# Mutating a nanobody against a peptidoglycan-binding protein

The target is a peptidoglycan-binding protein from an Oscillospiraceae bacterium, possibly a single domain of it.

Target sequence: MIEVLKANGTPVRNLQTMLREINFFYNILPEVIVDGIFDEITKKAVMGFQKRFNLNETGEVDIITFEKIVEEYKRAINNENIS

Starting nanobody (VHH), 125 residues: QVQLQESGGGLVQAGGSLRLSCAASGRTSDIESTGWFRQAPGKEREFVATIYKIPDVTYYTDSVKGRFTISRDNAKNTVYLQMNSLKPDDTAVYYCAALTGPGSSFHDPNNDLYWGQGTQVTVSS

In silico complex, binder last:
């Protein structure tokens, strides 16, 4: 179950989608709205992810954080597709 | 083994546009992500943008957001970097790079990283 985002979607909507899918399986992050707005809830979710995976807890999505989010997203959707 | 070849660089005036291409050959089905990096004289190579096959997502460094767009044409095994509103600070050799390993990253590539030879972009004021 991979959601296909429109070509003109924002990077923030992609981020929020990945974080929600990760949290569906791990229940470790605040619930994030996929609206393309990098708000305080989205920032807290990034910080929670960074803490959980031993990254610098900045709340900012650097390339290292982004790569790890993609890795965990792929793991989450593969588990979802096994059923 | 993956081979990458950049093209599309050149000289352009500030405010102009260029489109870089990164053509991949070899075991291209192994590529999980492709990125663009740049290196100005006397500086370290810096990350610009990356695109993933699955999920189909992109990421940009802050200095290029809204000006650069990375895209992929799977039929041609080619990744593009459309560079708009170019500034003199964008002057650099641009390199494409591909990661083939699922647990690899550009900061910790585990021998799964392949580089092109680079293409020069020069933005005059």

Numbering runs sequentially along each chain, without an antibody scheme. The site is largely helical, with the target's hydrophobic Ile63, Ile64, Phe66 and Val70 lying beside its charged Glu67 and Lys74. The starting binder covers it mainly with CDR2 residues Tyr52, Pro55, Val57 and Tyr59. Its CDR3 residues 105 to 107 gather around target Glu67, and its CDR1 Glu32 forms a salt bridge with target Lys74.

All structures and outcomes here are computed predictions, with no experimental confirmation. Each round mutates the parent sequence, meaning the best binder so far.

## Round 1

Thr58Glu with His107Phe: good idea or bad idea for binding?

Result: Good idea; predicted affinity rises, and both mutations enter the parent sequence. In CDR3, His107 lies against target Ile64 and hydrogen bonds to target Glu67. Phe107 gives up that bond but covers both Ile63 and Ile64, while binder Ser105 picks up a bond to Glu67. CDR2 position 58 only grazes target Phe66 before and after, so the CDR3 change is the likelier cause, though it is not tested alone.

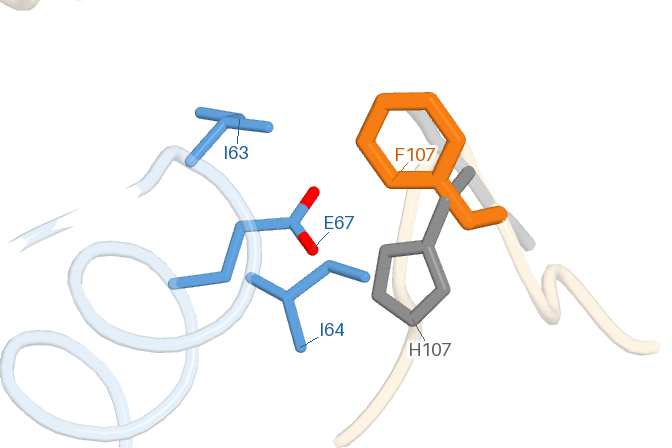
His107Phe, with the old side chain gray, the new one orange, and target Ile63, Ile64 and Glu67 blue. Each close-up shows one of several predicted models, with close polar atoms joined by dashes; the text counts only contacts that most of the models share.

## Round 2

Do Asp56Asn and Leu99Asn leave the binder's affinity intact?

Result: No, predicted affinity drops, and the parent sequence stays. CDR2 position 56 goes from no stable contact to brushing target Asn14, while CDR3 position 99 loses its faint touch on target Glu67. The binder shifts, and its Pro55 leaves target Lys74, which may contribute to the drop.

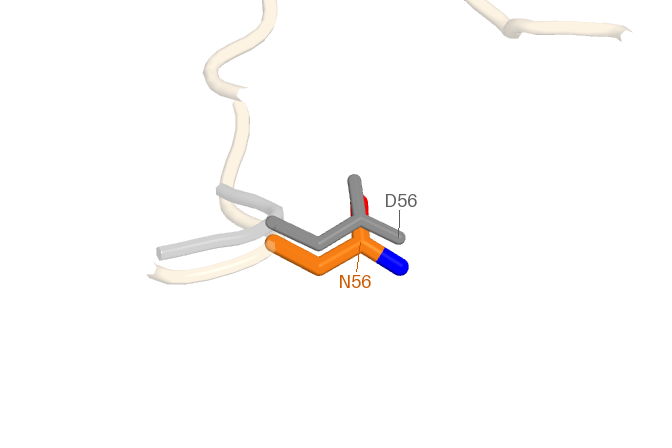
Asp56Asn, with no target residue near enough to draw.

## Round 3

Does the variant with Thr50Val and Phe107Leu outperform the parent sequence at binding?

Result: No, it is predicted to underperform and is set aside. In CDR2, Thr50 hardly reaches target Ile63, whereas the similarly sized but nonpolar Val50 rests on Ile63 and Phe66. Binder Leu107 meets the same two target isoleucines as Phe107. These contacts do not explain the loss.

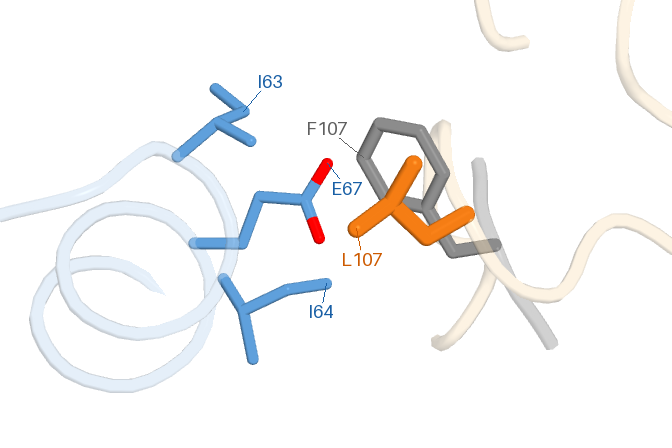
Phe107Leu beside target Ile63, Ile64 and Glu67.

## Round 4

Evaluate Asp56Asn with Phe107Leu: better binder, worse binder, or equivalent?

Result: A far worse binder in the prediction, so neither mutation is kept. In the parent sequence, Asp56 has no steady partner and Phe107 covers target Ile63 and Ile64. The variant cannot be placed reliably on the target. Both mutations have appeared in earlier losing pairs, but their separate costs are unknown.

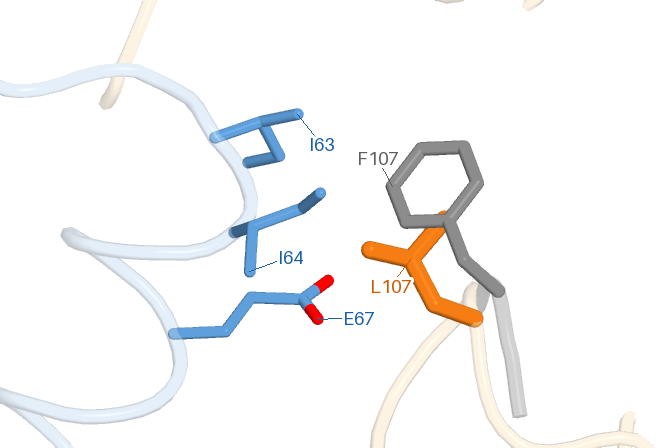
Phe107Leu with target Ile63, Ile64 and Glu67.

## Round 5

Is binding gained or reduced with Val57Leu and Leu99Phe?

Result: Predicted binding is greatly reduced, and the pair is dropped. CDR2 Val57 fits against target Asn14 and Phe66, while binder Leu99 skims target Glu67. Both replacements are bulkier and might crowd their surroundings, but there is no trustworthy pose to confirm it.

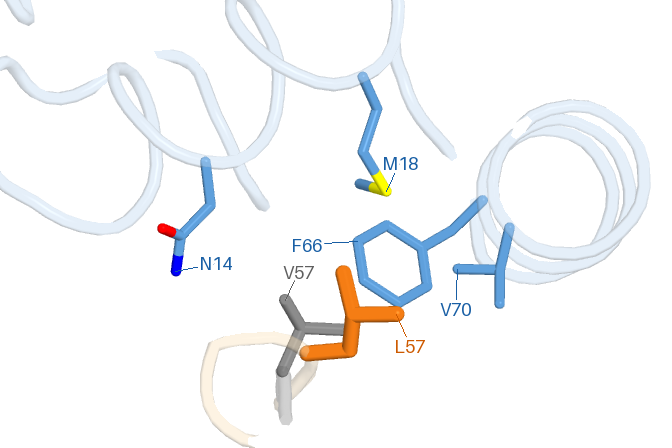
Val57Leu laid onto the parent's pose, with target Asn14, Met18, Phe66 and Val70.

## Round 6

Pro55Phe with Phe107Met: good idea or bad idea for binding?

Result: Bad idea; predicted binding falls steeply, and the parent sequence stands. CDR2 Pro55 nestles against target Val70, Tyr73 and Lys74, and binder Phe107 against target Ile63 and Ile64. The variant's placement is uncertain. Proline restricts the backbone, so replacing it may loosen the loop, although the flexible methionine could also contribute.

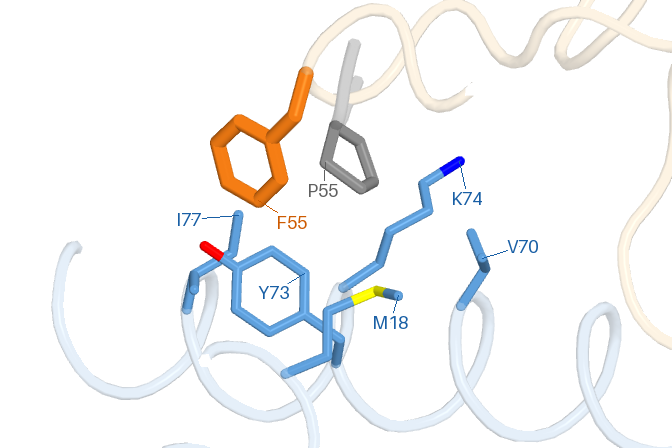
Pro55Phe laid onto the parent's pose, with target Met18, Val70, Tyr73, Lys74 and Ile77.

## Round 7

Do Glu58Gln and Tyr59Pro leave affinity intact?

Result: No, predicted affinity drops sharply, and both are discarded. Binder Tyr59 contacts target Val4, Val61, Asp62, Ile63 and Phe66, and hydrogen bonds to the backbone of Val61 and Ile63. Pro59 lacks those bonds and meets only target Ile2 and Phe66. Binder position 58 moves its faint contact from target Phe66 to Val4.

Elsewhere, binder Pro55 trades target Lys74 for Met18, binder Tyr60 gains a backbone hydrogen bond with target Glu3, and binder Asp62 forms a salt bridge with target Lys6. These apparently cannot make up for the lost aromatic anchor.

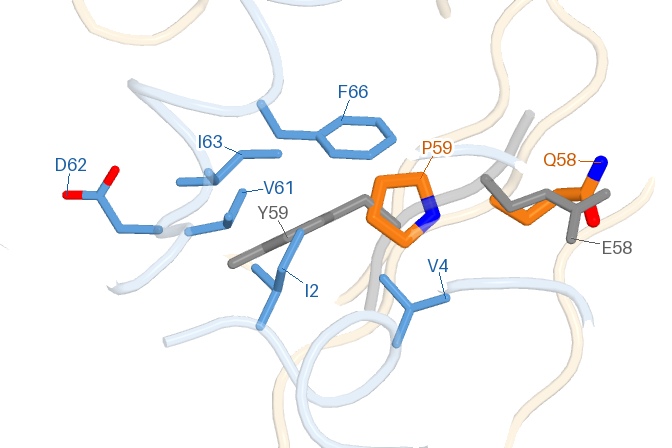
Tyr59Pro and Glu58Gln with target Ile2, Val4, Val61, Asp62, Ile63 and Phe66.

## Round 8

Does the variant with Ser105Glu and Phe107Tyr outperform the parent sequence?

Result: No, its predicted binding is much weaker, and it is not kept. Binder Ser105 hydrogen bonds to target Glu67, so glutamate there could bring like charges together. Binder Tyr107 adds a hydroxyl to the ring that lay on target Ile63 and Ile64. Without a dependable pose, the cause remains open.

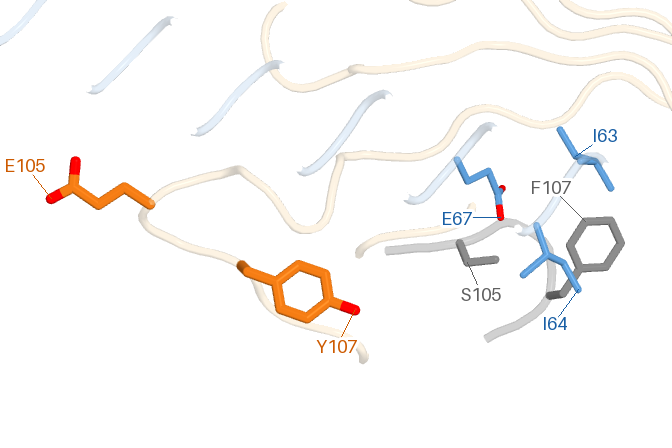
Phe107Tyr and Ser105Glu laid onto the parent's pose, with target Ile63, Ile64 and Glu67.

## Round 9

Evaluate Val57Asn with Phe106Asn: better binder, worse binder, or equivalent?

Result: A much worse binder as modelled, leaving the parent sequence unchanged. Binder Val57 sits against target Asn14 and Phe66, and the backbone of CDR3 Phe106 hydrogen bonds to target Glu67. No clear pose emerges for the variant. Two polar replacements may cost hydrophobic packing or disturb the loop that presents that bond.

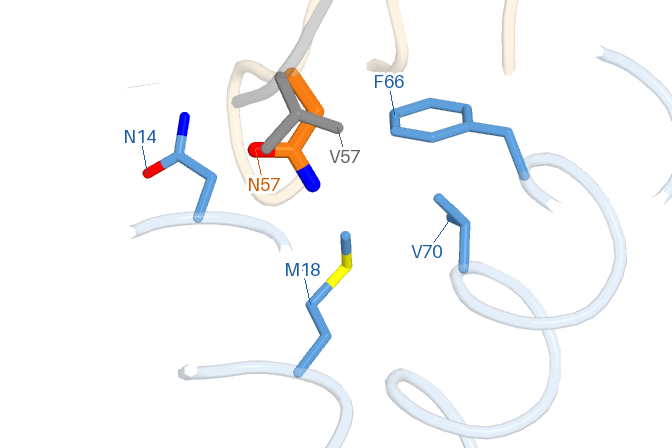
Val57Asn laid onto the parent's pose, with target Asn14, Met18, Phe66 and Val70.

## Round 10

Is binding gained or reduced with Ser105Ala and Phe107Leu?

Result: Computed binding is heavily reduced, and neither mutation carries forward. Alanine lacks the hydroxyl that binder Ser105 offers target Glu67, and leucine replaces the ring over target Ile63 and Ile64. The missing hydrogen bond is a plausible cost, but the pose is unreliable and the two effects cannot be separated.

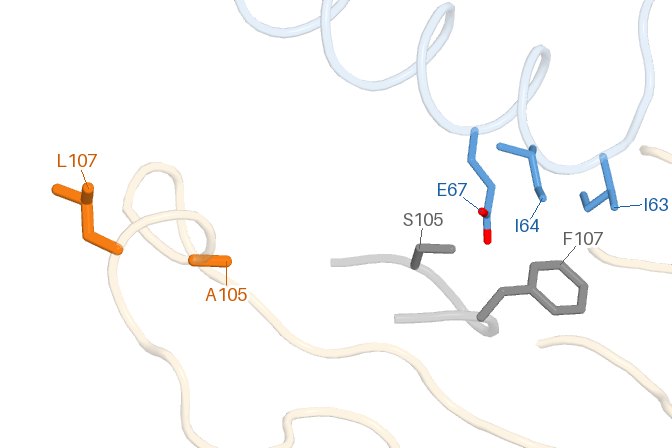
Phe107Leu and Ser105Ala laid onto the parent's pose, with target Ile63, Ile64 and Glu67.

## Round 11

Tyr52Val with Pro55Trp: good idea or bad idea for binding?

Result: Bad idea; predicted binding drops a long way, and the parent sequence remains. CDR2 Tyr52 spans target Phe66 and Val70, next to binder Pro55 on target Val70, Tyr73 and Lys74. The variant finds no convincing placement. Shrinking one side chain while greatly enlarging the other probably spoils the fit along the helix.

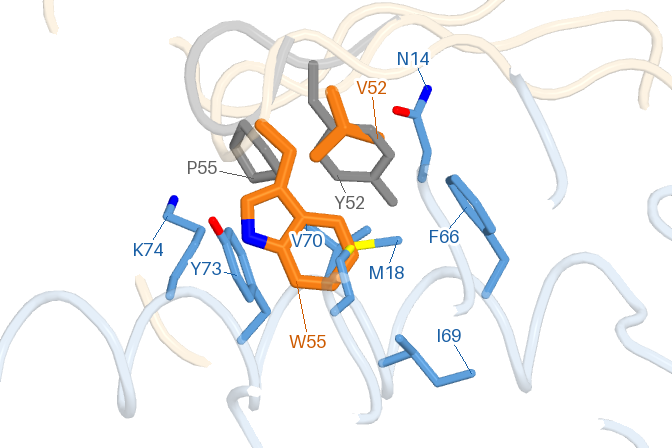
Pro55Trp and Tyr52Val laid onto the parent's pose, with target residues including Phe66, Val70, Tyr73 and Lys74.

## Round 12

Do Thr50Val and Tyr59Trp leave affinity intact?

Result: Predicted affinity actually increases, and both join the parent sequence. Binder Val50 turns a glancing contact with target Ile63 into packing against Ile63 and Phe66. Binder Trp59 keeps target Val61 and Phe66, including the hydrogen bond to the Val61 backbone, but exchanges Val4, Asp62 and Ile63 for Pro11, Val12 and Leu15.

The pose shifts, bringing binder Val57 onto target Met18 and binder Tyr60 onto target Pro11. The larger indole seems to reach another hydrophobic helical surface while still donating a hydrogen bond. Thr50Val also appears in the losing pair of round 3, and neither mutation is tested alone.

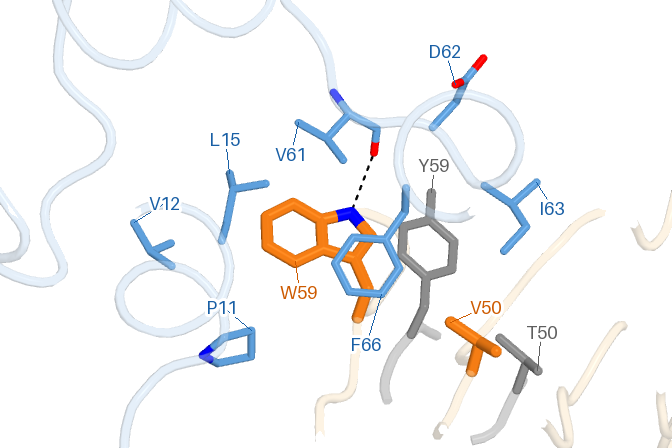
Tyr59Trp and Thr50Val with target Pro11, Val12, Leu15, Val61, Asp62, Ile63 and Phe66.

## Round 13

Does the variant with Val50Leu and Asp56Gln outperform the parent sequence?

Result: No, it is predicted to underperform badly and is dropped. Binder Val50 is tucked against target Ile63 and Phe66, while binder Asp56 only brushes target Lys6 and Asn14. Leucine may be too long for that space, or losing aspartate may alter the loop. The variant's pose is too uncertain to decide.

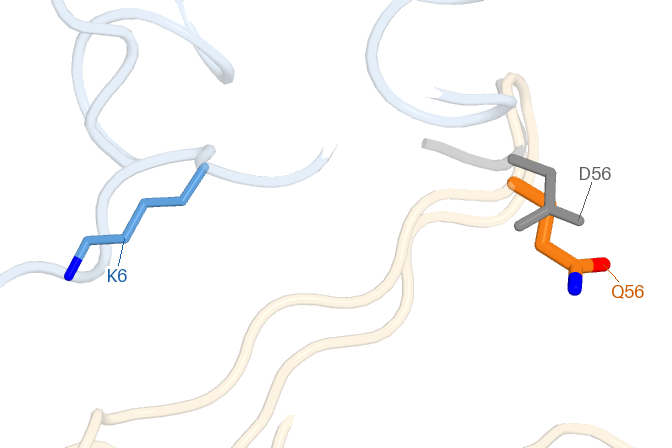
Asp56Gln near target Lys6.

## Round 14

Evaluate Pro55Asp with Phe107Met: better binder, worse binder, or equivalent?

Result: A far worse binder by prediction, so the parent sequence holds. The nanobody adopts a different pose, in which its Asp55 hydrogen bonds to target Asn14 instead of resting on Val70, Tyr73 and Lys74. Binder Met107 retains target Ile63 but loses Ile64. A carboxylate probably suits proline's largely nonpolar seat poorly.

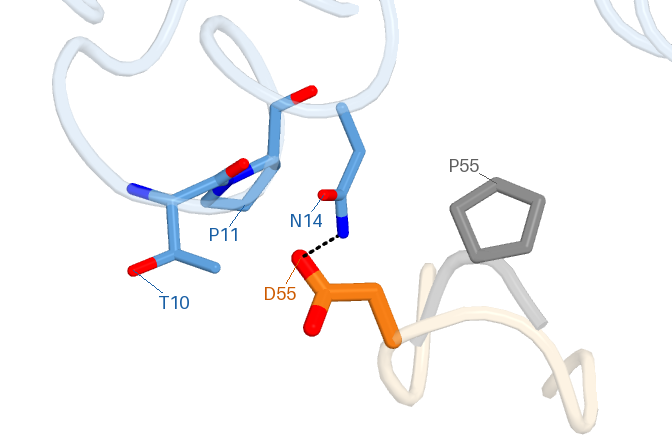
Pro55Asp, with the parent laid onto the new pose, beside target Thr10, Pro11 and Asn14.

## Round 15

Is binding gained or reduced with Leu99Asn and Phe107Glu?

Result: Gained, according to the prediction, and both mutations enter the parent sequence. Binder Asn99 grazes target Glu67 just as leucine does, and binder Glu107 keeps target Ile64 while releasing Ile63. The contacts do not account for the gain, and Leu99Asn also belongs to the losing pair of round 2. Evidently, binder position 107 need not be aromatic in this setting.

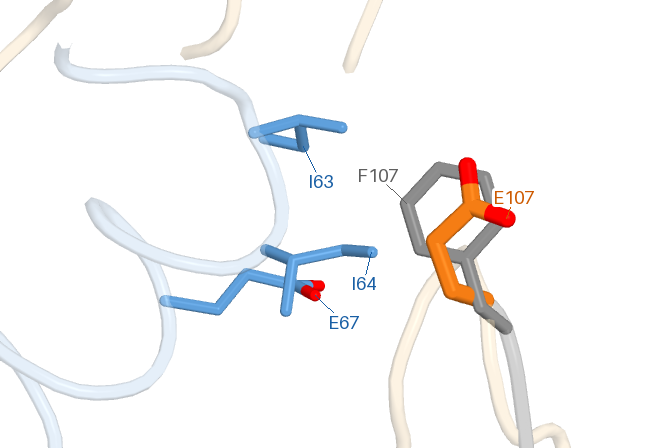
Phe107Glu beside target Ile63, Ile64 and Glu67.

## Round 16

Pro55Asn with Asp56Gly: good idea or bad idea for binding?

Result: Bad idea; modelled binding weakens greatly, and the pair is discarded. The mutations remove the proline that meets target Val70, Tyr73 and Lys74 and the aspartate that skims target Asn14. No reliable pose results. Asparagine followed by glycine allows much more backbone freedom, which may unsettle CDR2.

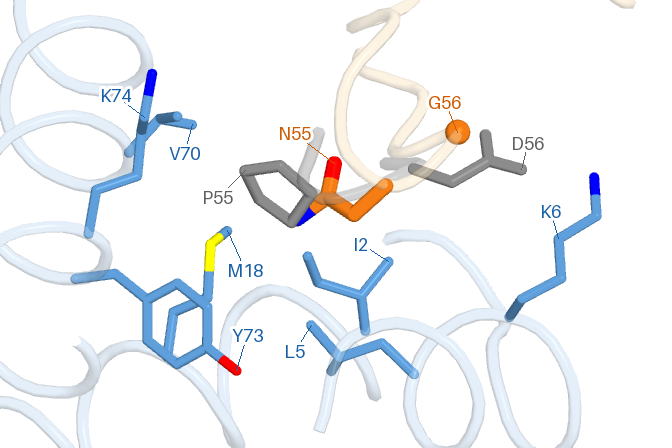
Pro55Asn and Asp56Gly laid onto the parent's pose, with target residues including Met18, Val70, Tyr73 and Lys74.

## Round 17

Do Asp56Gly and Trp59Tyr leave affinity intact?

Result: No, predicted affinity falls sharply, and neither is kept. Binder Asp56 scarcely touches target Asn14, but binder Trp59 contacts target Pro11, Val12, Leu15, Val61 and Phe66 and bonds to the Val61 backbone. The variant cannot be positioned with confidence. Tyrosine may cover this patch less well, but it supports a pose in earlier designs, so glycine may share the blame.

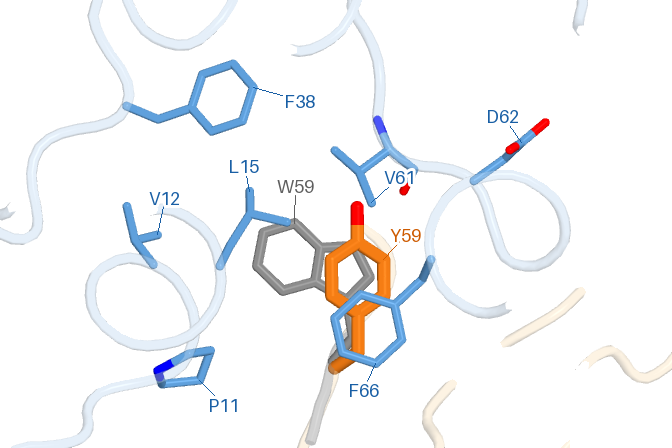
Trp59Tyr laid onto the parent's pose, with target residues including Pro11, Val12, Leu15, Val61 and Phe66.

## Round 18

Does the variant with Val50Trp and Pro55Asp outperform the parent sequence?

Result: No, its computed binding is far weaker, and the parent sequence stays. Tryptophan may overfill valine's space against target Ile63 and Phe66, while aspartate puts a charge where proline meets target Val70, Tyr73 and Lys74. Both ideas rest on the parent's contacts, since the variant has no credible pose.

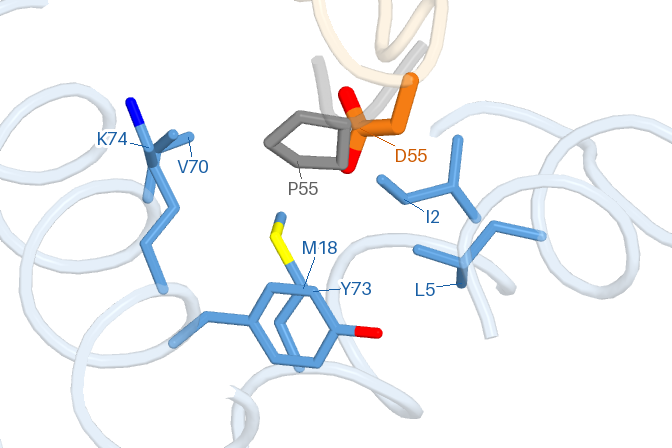
Pro55Asp laid onto the parent's pose, with target residues including Met18, Val70, Tyr73 and Lys74.

## What does this target want from a binder?

The best design comes from round 15 and carries Thr50Val, Thr58Glu, Tyr59Trp, Leu99Asn and His107Glu, the last by way of phenylalanine. Its predicted binding is far better than the starting nanobody's, and its interface is modelled with confidence.

Final sequence: QVQLQESGGGLVQAGGSLRLSCAASGRTSDIESTGWFRQAPGKEREFVAVIYKIPDVEWYTDSVKGRFTISRDNAKNTVYLQMNSLKPDDTAVYYCAANTGPGSSFEDPNNDLYWGQGTQVTVSS

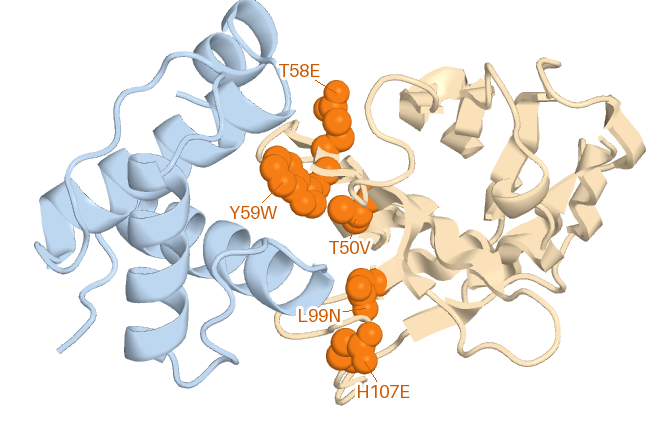
The final complex, with the target pale blue, the binder pale orange, and side chains that differ from the start as orange spheres.

The predictions favor a closely fitted hydrophobic CDR2 around target Phe66. On the binder, that means compact valines at 50 and 57, an aromatic Tyr52, and a rigid Pro55 against target Val70, Tyr73 and Lys74. They also favor binder Trp59, which reaches target Pro11, Val12 and Leu15 while bonding to the Val61 backbone. Framework Phe47 and Tyr60 add contacts with target Ile63 and Pro11, respectively.

In CDR3, the favored arrangement holds target Glu67 with hydrogen bonds from the small Ser105 and the backbone of Phe106. Binder position 107 follows no simple rule: phenylalanine and glutamate appear in improved designs, while leucine, methionine and tyrosine appear only in poorer ones.

The predictions argue against replacing binder Pro55, enlarging Val50 or Val57, making position 57 or 106 polar, removing the ring at 52 or 59, or losing the Ser105 hydroxyl. Every pair that replaces binder Asp56 also fares worse, despite its sparse contacts. Because all mutations come in pairs, these preferences for single positions remain inferences.